Interviewer: One phenylalanine in a target loop meets several binder side chains at once. The target is a bacterial nuclear transport factor 2 family protein, and the binder a nanobody, each numbered sequentially along its chain.

Target: MNKTLIRKFVDDVLVGKNRAALESYYNGDQYIQHNPLFSDGVSSLKQALTAAGQGASFGYDQVHMVLGEGNFVLVVSELKSPKGTSAAVYDLFRVENGKIAEHWDVVQEIPAKTEWKNTNGKF

Starting nanobody: QVQLVESGGGLVQAGGSLRLSCAASGFTVRRDNMAWYRQAPGKEREWVAAIFWISFFTKYADSVKGRFTISRDNAKNTVYLQMNSLKPEDTAVYYCYVYIDGDYWGQGTQVTVSA

Predicted structure:
């Protein structure tokens, strides 16, 4: 149930299929954010997701894994740049009463393939 | 109050380079997605490049890929557009853009590329 909720949220909001649904996943501004670049509350998330004009918007390119344990859900996603570089994005969510209550993330740029010592990649 | 002030435009020969600056005030460029647009005479304003709150994540229009680079200096609260290998087709007024609680545009800076 928590994994299904978070997968739908990621598709709607972070991949960007239906951003109008954003506030339905939260209990108002009762949302604790651990990314130090943003304030608590859904209003700060809305700013982070706002498109940079007509030609571009922020959005994940692929969700690779969704893992759940109790009230926590981890989502592992890929974010590609036009220059061919990618990032791995790990989003950890805490769900409370069917709403997203808390969020942590790690974003790491993936090194160029010529630097890799294995062939497995980040996913 | 949100303000965007572009500078660095001018006249340059084809093949040359210019760097545009967009000085921002009333918000922090680090947290906001920002873009450059341009408008040539008789044409609609078109998107050129974007930079996102994830600092390495940038996007470009196909017509400028490999020639233009958008970047950000958080200490100066400024976004840049480095334009290399300029072509006459790049001649336009260039605008800096951000959306916060509405659309905000700079005044524009003219770039003219002579053959």
């Amino acid at each position: 149930m928590n994994k299904t909720l978070i997968r739908k949220f990621v598709d709607d909001v972070l991949v960007g299929k239906n951003r109008a649904a954003l506030e339905s996943y939260y209990n108002g501004d009762q949302y604790i954010q651990h990314n130090p670049l943003f304030s608590d509350g859904v209003s700060s998330l809305k700013q982070a997701l706002t498109a940079a004009g007509q030609g571009a918007s922020f959005g994940y390119d692929q969700v690779h894994m969704v893992l759940g344990e109790g009230n926590f859900v981890l989502v592992v996603s890929e974010l590609k740049s036009p220059k061919g570089t990618s990032a791995a994005v790990y989003d950890l969510f805490r769900v409370e009463n069917g709403k997203i209550a808390e969020h942590w993330d790690v974003v790491q740029e993936i090194p160029a393939k010529t630097e890799w010592k294995n062939t497995n990649g980040k996913f | 109050q949100v303000q965007l002030v572009e500078s660095g435009g001018g006249l340059v020969q084809a093949g040359g380079s210019l760097r545009l600056s967009c000085a921002a005030s009333g918000f922090t460029v680090r947290r906001d997605n920002m873009a450059w647009y341009r408008q040539a005479p008789g044409k609609e304003r078109e998107w050129v490049a974007a930079i996102f709150w994830i600092s390495f994540f940038t996007k470009y229009a196909d017509s400028v890929k490999g020639r233009f680079t958008i970047s950000r200096d958080n200490a100066k609260n400024t976004v840049y557009l480095q334009m290399n290998s300029l072509k006459p087709e790049d001649t336009a007024v260039y605008y800096c853009y951000v959306y916060i609680d509405g659309d905000y545009w700079g005044q524009g800076t003219q770039v003219t590329v002579s053959a």

Designer: That is the target's F58, which touches the nanobody's CDR2. Every structure and outcome here is computed, with no binding measured experimentally. Changes are always to the binder, and each mutant is built on and compared with the template, the best design so far.

Interviewer: Take F56I+Y97G. In CDR2, F56 rests on target A87, V107 and E109; in CDR3, Y97 covers target A52 and G53. Might binding be expected to worsen?

Designer: No, it should improve, and this becomes the template. I56 keeps A87 and E109, G97 only grazes A52, and binder N33 gains contacts with target Q47, T50 and A51. Less bulk may let the binder settle closer, but neither change can take sole credit.

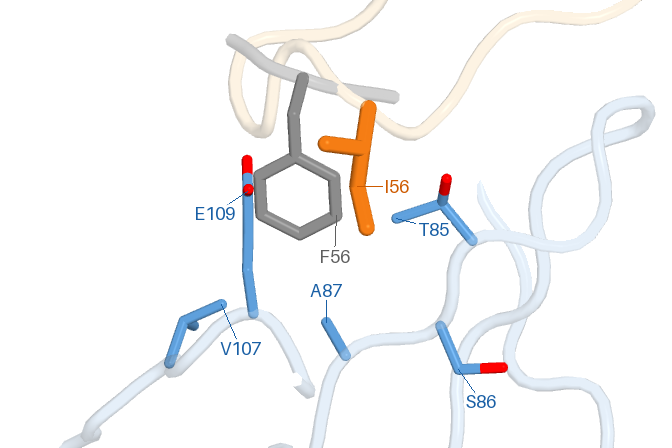
F56I near target A87, V107 and E109, with the old side chain gray, the new one orange and target residues blue. Throughout, dashed lines are the polar contacts of just the one model drawn; the discussion ignores those that don't recur across predictions.

Interviewer: N33 in CDR1 hydrogen-bonds to the target backbone at Q47, A48 and T50, while F52 in CDR2 touches target A51, A56, S57 and F58. Is N33H+F52W predicted to bind more strongly?

Designer: No, it appears far weaker, with no reliable pose. The larger rings may not fit, though either could be responsible.

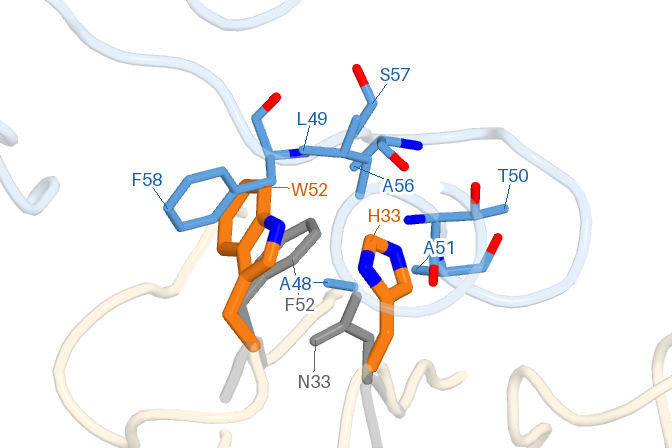
N33H+F52W overlaid on the template's pose, near target A48, T50, A56 and F58.

Interviewer: F52Y adds just a hydroxyl to the ring in that patch. Does it outperform the template in predicted binding?

Designer: No, it underperforms. Y52 hydrogen-bonds to the backbone of target S57 but loses A51 and A56. The hydroxyl probably disturbs a snug nonpolar fit.

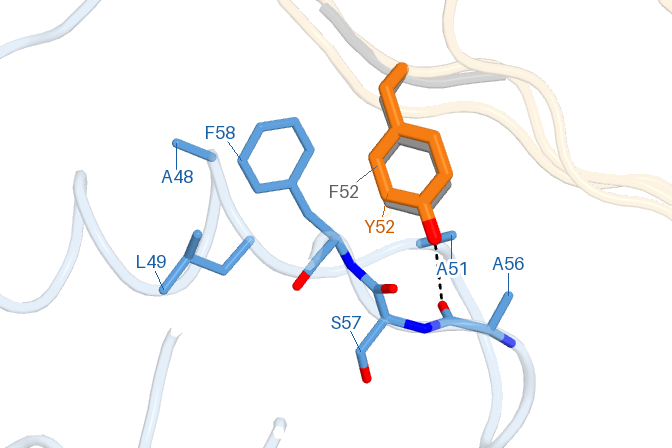
F52Y near target A51, A56, S57 and F58.

Interviewer: Y99 in CDR3 lies against target Q47 and T50. What is predicted for Y99H?

Designer: Decline. H99 touches target A52 instead, and binder K59 ends up near the like-charged target K17. The smaller ring probably cannot cover the same surface.

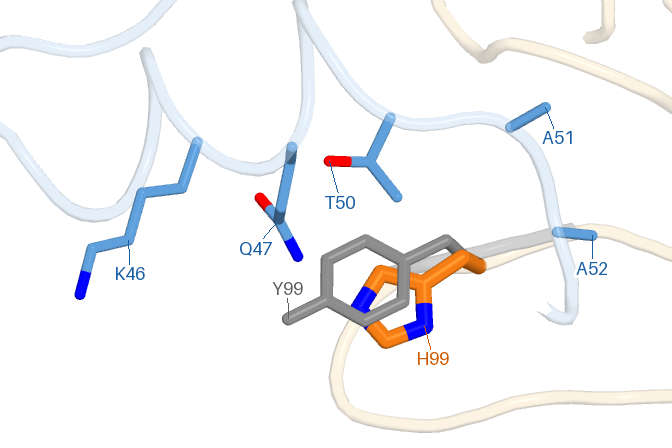
Y99H near target Q47, T50 and A52.

Interviewer: F57 in CDR2 contacts target F58 and L79. Would you expect poorer binding from F57M?

Designer: No, it should bind far better, and it is the new template. M57 keeps both contacts and adds target G59, while binder I56 reaches L79. Flexible methionine probably follows this hydrophobic surface better than a rigid ring.

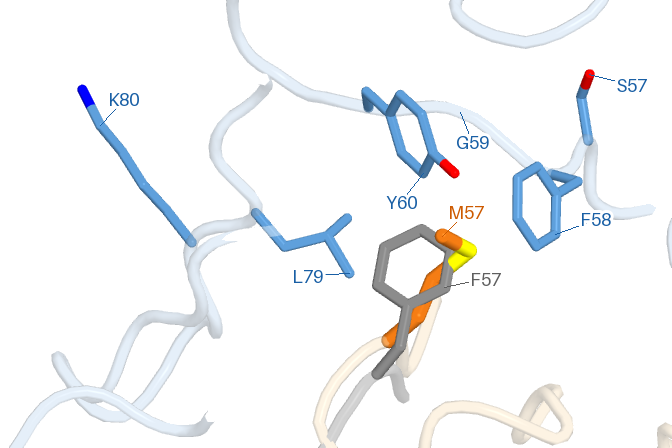
F57M near target F58, G59 and L79.

Interviewer: R31 in CDR1 leans on target L37. Is R31S predicted to strengthen binding?

Designer: No, it appears comparable, so R31 stays. Serine still touches L37, suggesting that arginine's length and charge add little.

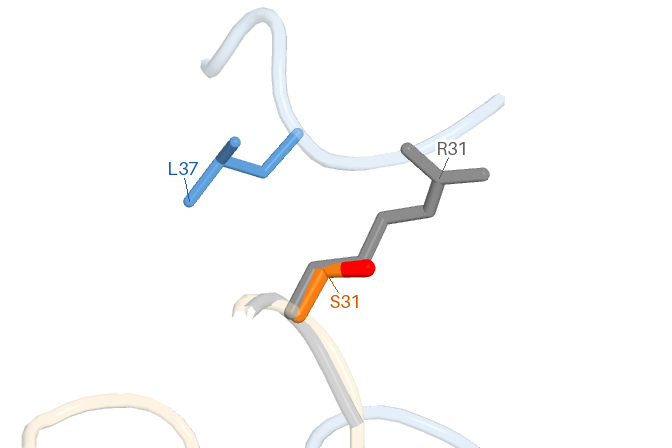
R31S beside target L37.

Interviewer: Does R31Y, putting a ring by that leucine, beat the template in the predictions?

Designer: No, it falls behind. Tyrosine also touches L37, so the contacts leave the drop unexplained.

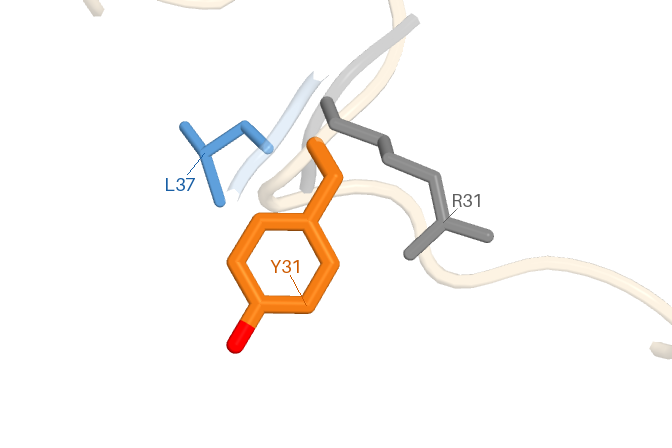
R31Y beside target L37.

Interviewer: T58 in CDR2 only brushes target P82. A verdict on the predicted effect of T58V?

Designer: None. Valine makes fuller contact with P82, apparently to little benefit, and T58 stays.

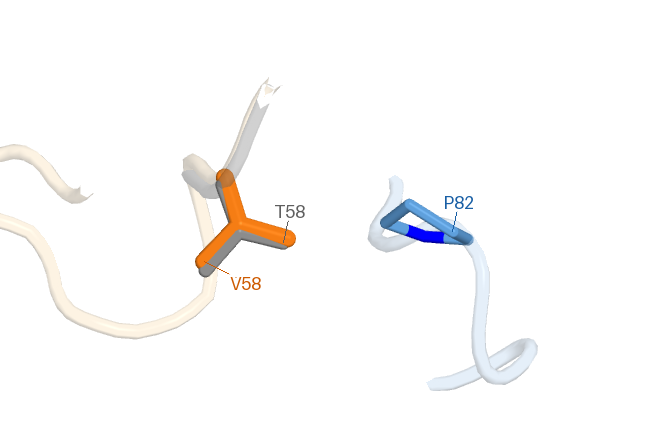
T58V beside target P82.

Interviewer: Y99Q replaces the ring on target Q47 and T50 with an amide. Might it bind more poorly?

Designer: Yes, far poorer binding is expected. Q99 hydrogen-bonds to T50 and touches target A52, but leaves Q47, which also loses its bond to binder D32. A polar contact seems a poor substitute for the ring's broad face.

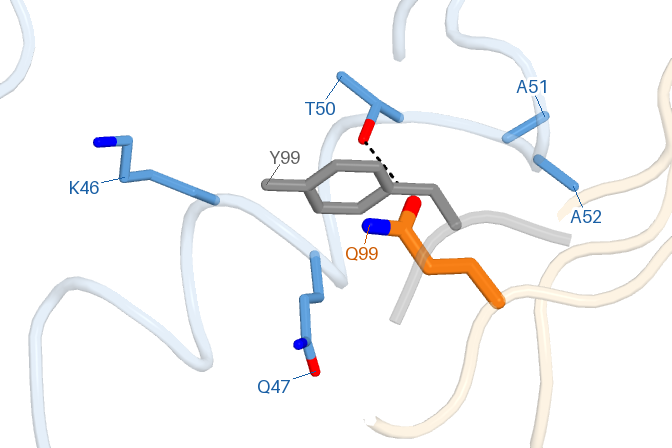
Y99Q near target Q47, T50 and A52.

Interviewer: I100 in CDR3 just grazes target Q47. Is stronger binding predicted for I100R?

Designer: No, it appears much weaker and has no dependable pose. So faint a contact hardly explains that; perhaps isoleucine helps shape CDR3.

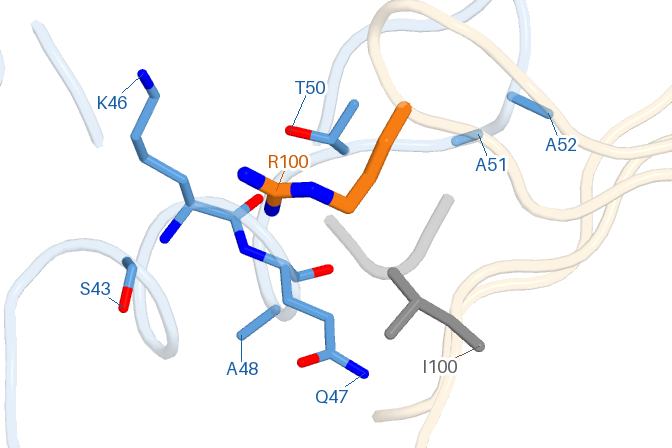
I100R overlaid on the template's pose, near target K46, Q47 and T50.

Interviewer: R31M+Y99L alters the residues touching target L37, Q47 and T50. Does it outperform the template computationally?

Designer: No, it does far worse, without a convincing pose. Earlier mutants make me suspect the loss of Y99, but this pair cannot separate the changes.

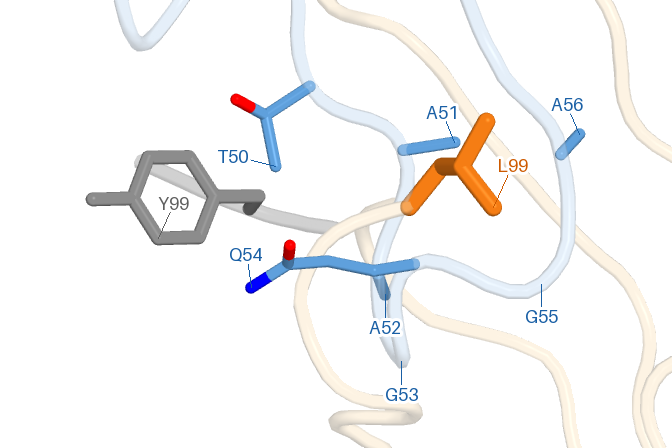
Y99L overlaid on the template's pose, near target T50, A51 and A52.

Interviewer: K59 in CDR2 rests on target A56. Your prediction for K59G?

Designer: Decline. Glycine makes no lasting target contact, and the binder's framework Y37 loses its hold on target A52. Despite new contacts elsewhere, lysine's long side chain is probably missed as a packing surface.

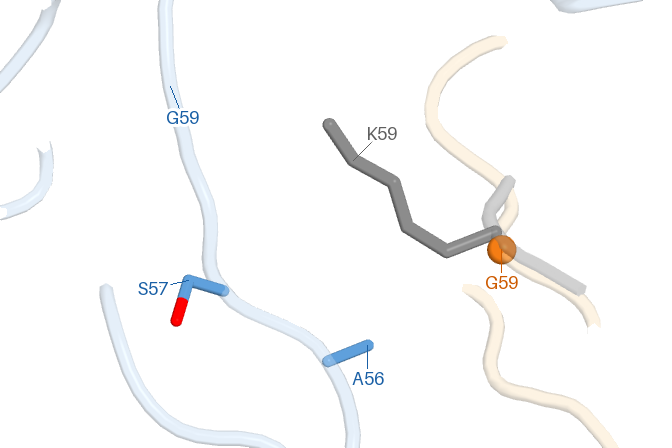
K59G near target A56, S57 and G59.

Interviewer: N33 bonds to the target backbone at Q47, A48 and T50, and the binder's A50 in CDR2 skims target A51 and A56. Might N33Q+A50Q weaken binding?

Designer: Yes, it is expected to be far weaker. Q33 bonds to the target backbone at A48 and L49 instead. Q50 contacts target G55 and bonds to A56's backbone, while binder F52 loses A51 and A56. Crowding is plausible, from either change or both.

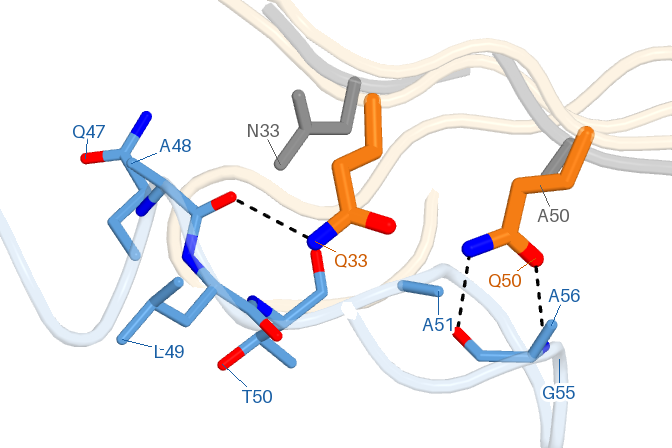
N33Q+A50Q near target A48, L49, G55 and A56.

Interviewer: With M57 now present, F52 still touches target A51, A56, S57 and F58. Is F52Y predicted to bind more strongly here?

Designer: No, it appears far weaker. The hydrogen bond now goes to A56's backbone, but packing on A51 and A56 is lost again. Binder W53, I56 and M57 each lose a contact too, suggesting the hydroxyl unsettles much of CDR2.

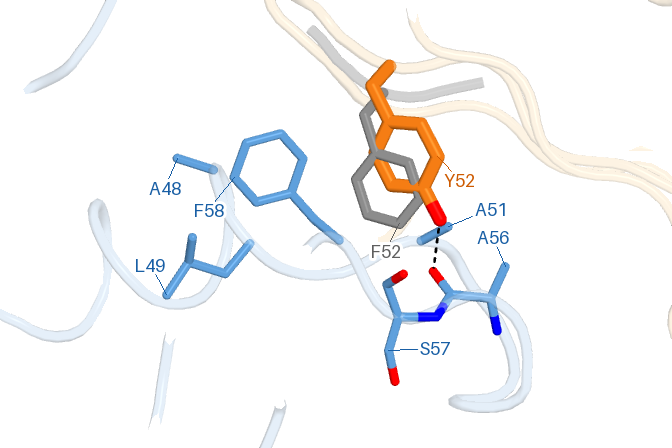
F52Y near target A51, A56, S57 and F58.

Interviewer: D32 in CDR1 hydrogen-bonds to target Q47. Does D32S outperform the template in predicted binding?

Designer: Yes, and it becomes the template. Serine hardly reaches Q47, so contacts don't explain the gain. Possibly shielding aspartate's charge from water costs more than its bond returns.

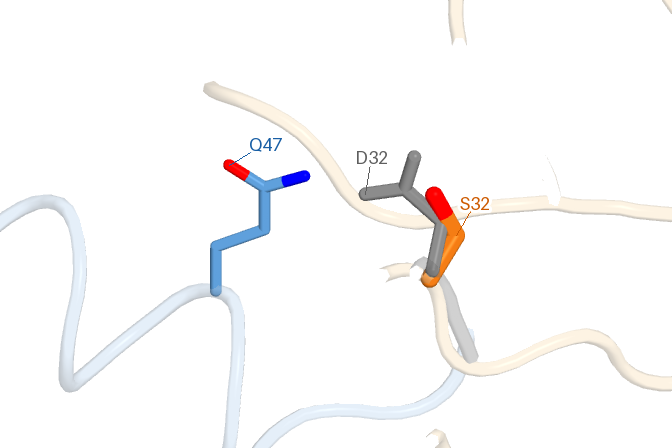
D32S beside target Q47.

Interviewer: Y99I puts a branched hydrocarbon where tyrosine meets target Q47 and T50. The predicted consequence?

Designer: Decline, a steep one, with no trustworthy pose. Hydrophobicity alone seems insufficient; histidine, also a flat ring, has been the least damaging replacement.

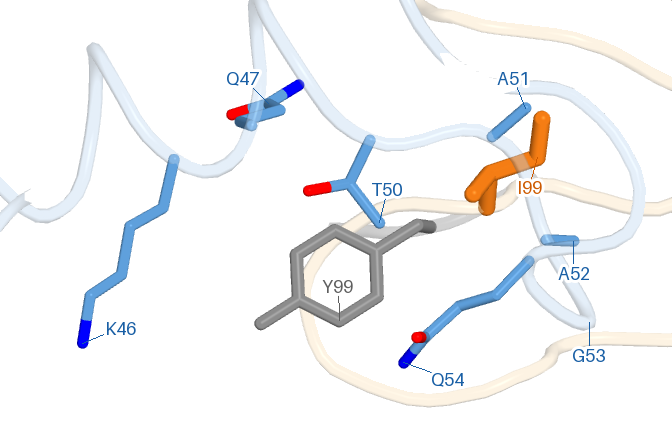
Y99I overlaid on the template's pose, near target Q47, T50 and A52.

Interviewer: M57 lies on target F58, G59 and L79, and Y99 on Q47 and T50. Might M57F+Y99L bind more poorly?

Designer: Yes, much poorer binding is expected, and no clear pose emerges. It undoes a helpful change and removes a seemingly important ring, so both may contribute.

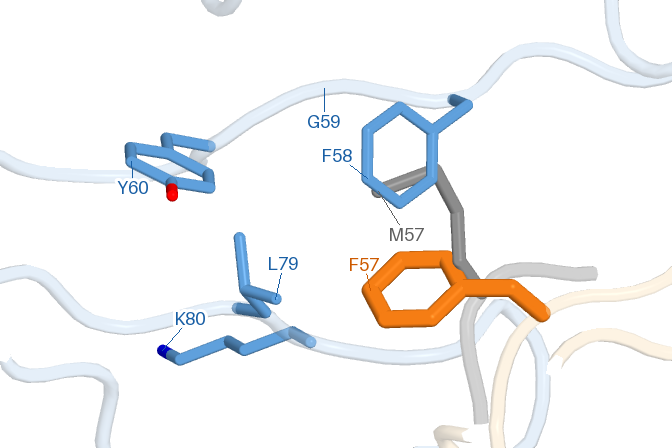
M57F near target F58, G59 and L79.

Interviewer: I56 now contacts target L79, T85, S86, A87 and E109. Is I56F predicted to bind more strongly?

Designer: No, it appears far weaker. F56 merely brushes target P82, and binder I54 loses target F58 and L79. The ring probably fits these strands poorly. That supports isoleucine in this template, while Y97G remains untested alone.

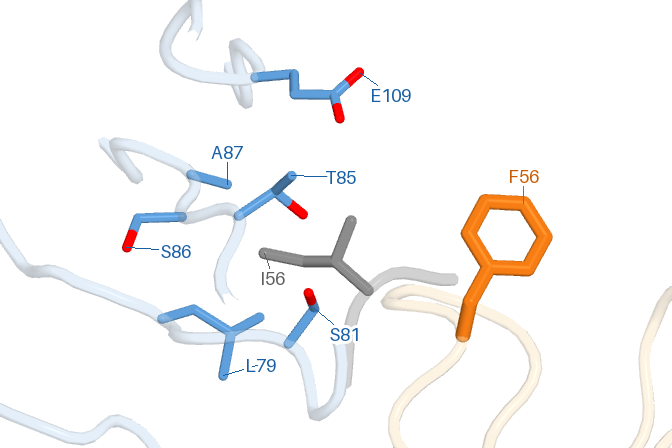
I56F near target L79, T85, A87 and E109.

Interviewer: Which design comes out best?

Designer: The one carrying D32S+F56I+F57M+Y97G, predicted to bind far better than the start, with a confidently modelled interface.

Its sequence: QVQLVESGGGLVQAGGSLRLSCAASGFTVRRSNMAWYRQAPGKEREWVAAIFWISIMTKYADSVKGRFTISRDNAKNTVYLQMNSLKPEDTAVYYCGVYIDGDYWGQGTQVTVSA

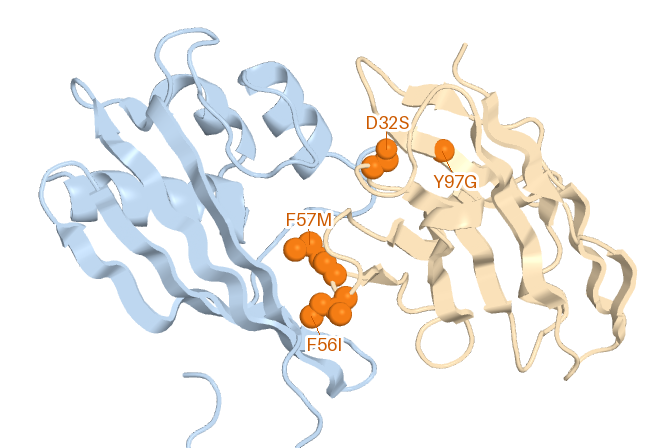
The whole final complex, target pale blue and binder pale orange, with side chains that differ from the start as orange spheres.

Interviewer: What does this target want from a binder?

Designer: The predictions favor nonpolar CDR2 side chains of the right shape around the target's F58 and L79: phenylalanine at binder position 52, isoleucine at 56 and methionine at 57. Binder W53 and I54 complete that patch, though neither is varied here.

Along the target's Q47 to A56 stretch, they favor keeping binder Y99 for its flat face, K59 for packing, and probably N33 for its backbone hydrogen bonds. I100 is worth keeping despite its faint contact, and serine is preferred to aspartate at 32. Binder position 31 accepts arginine or serine, and 58 threonine or valine.

They disfavor phenylalanine at binder positions 56 and 57, tyrosine at 31 and 52, arginine at 100, and trading close packing for an extra hydrogen bond.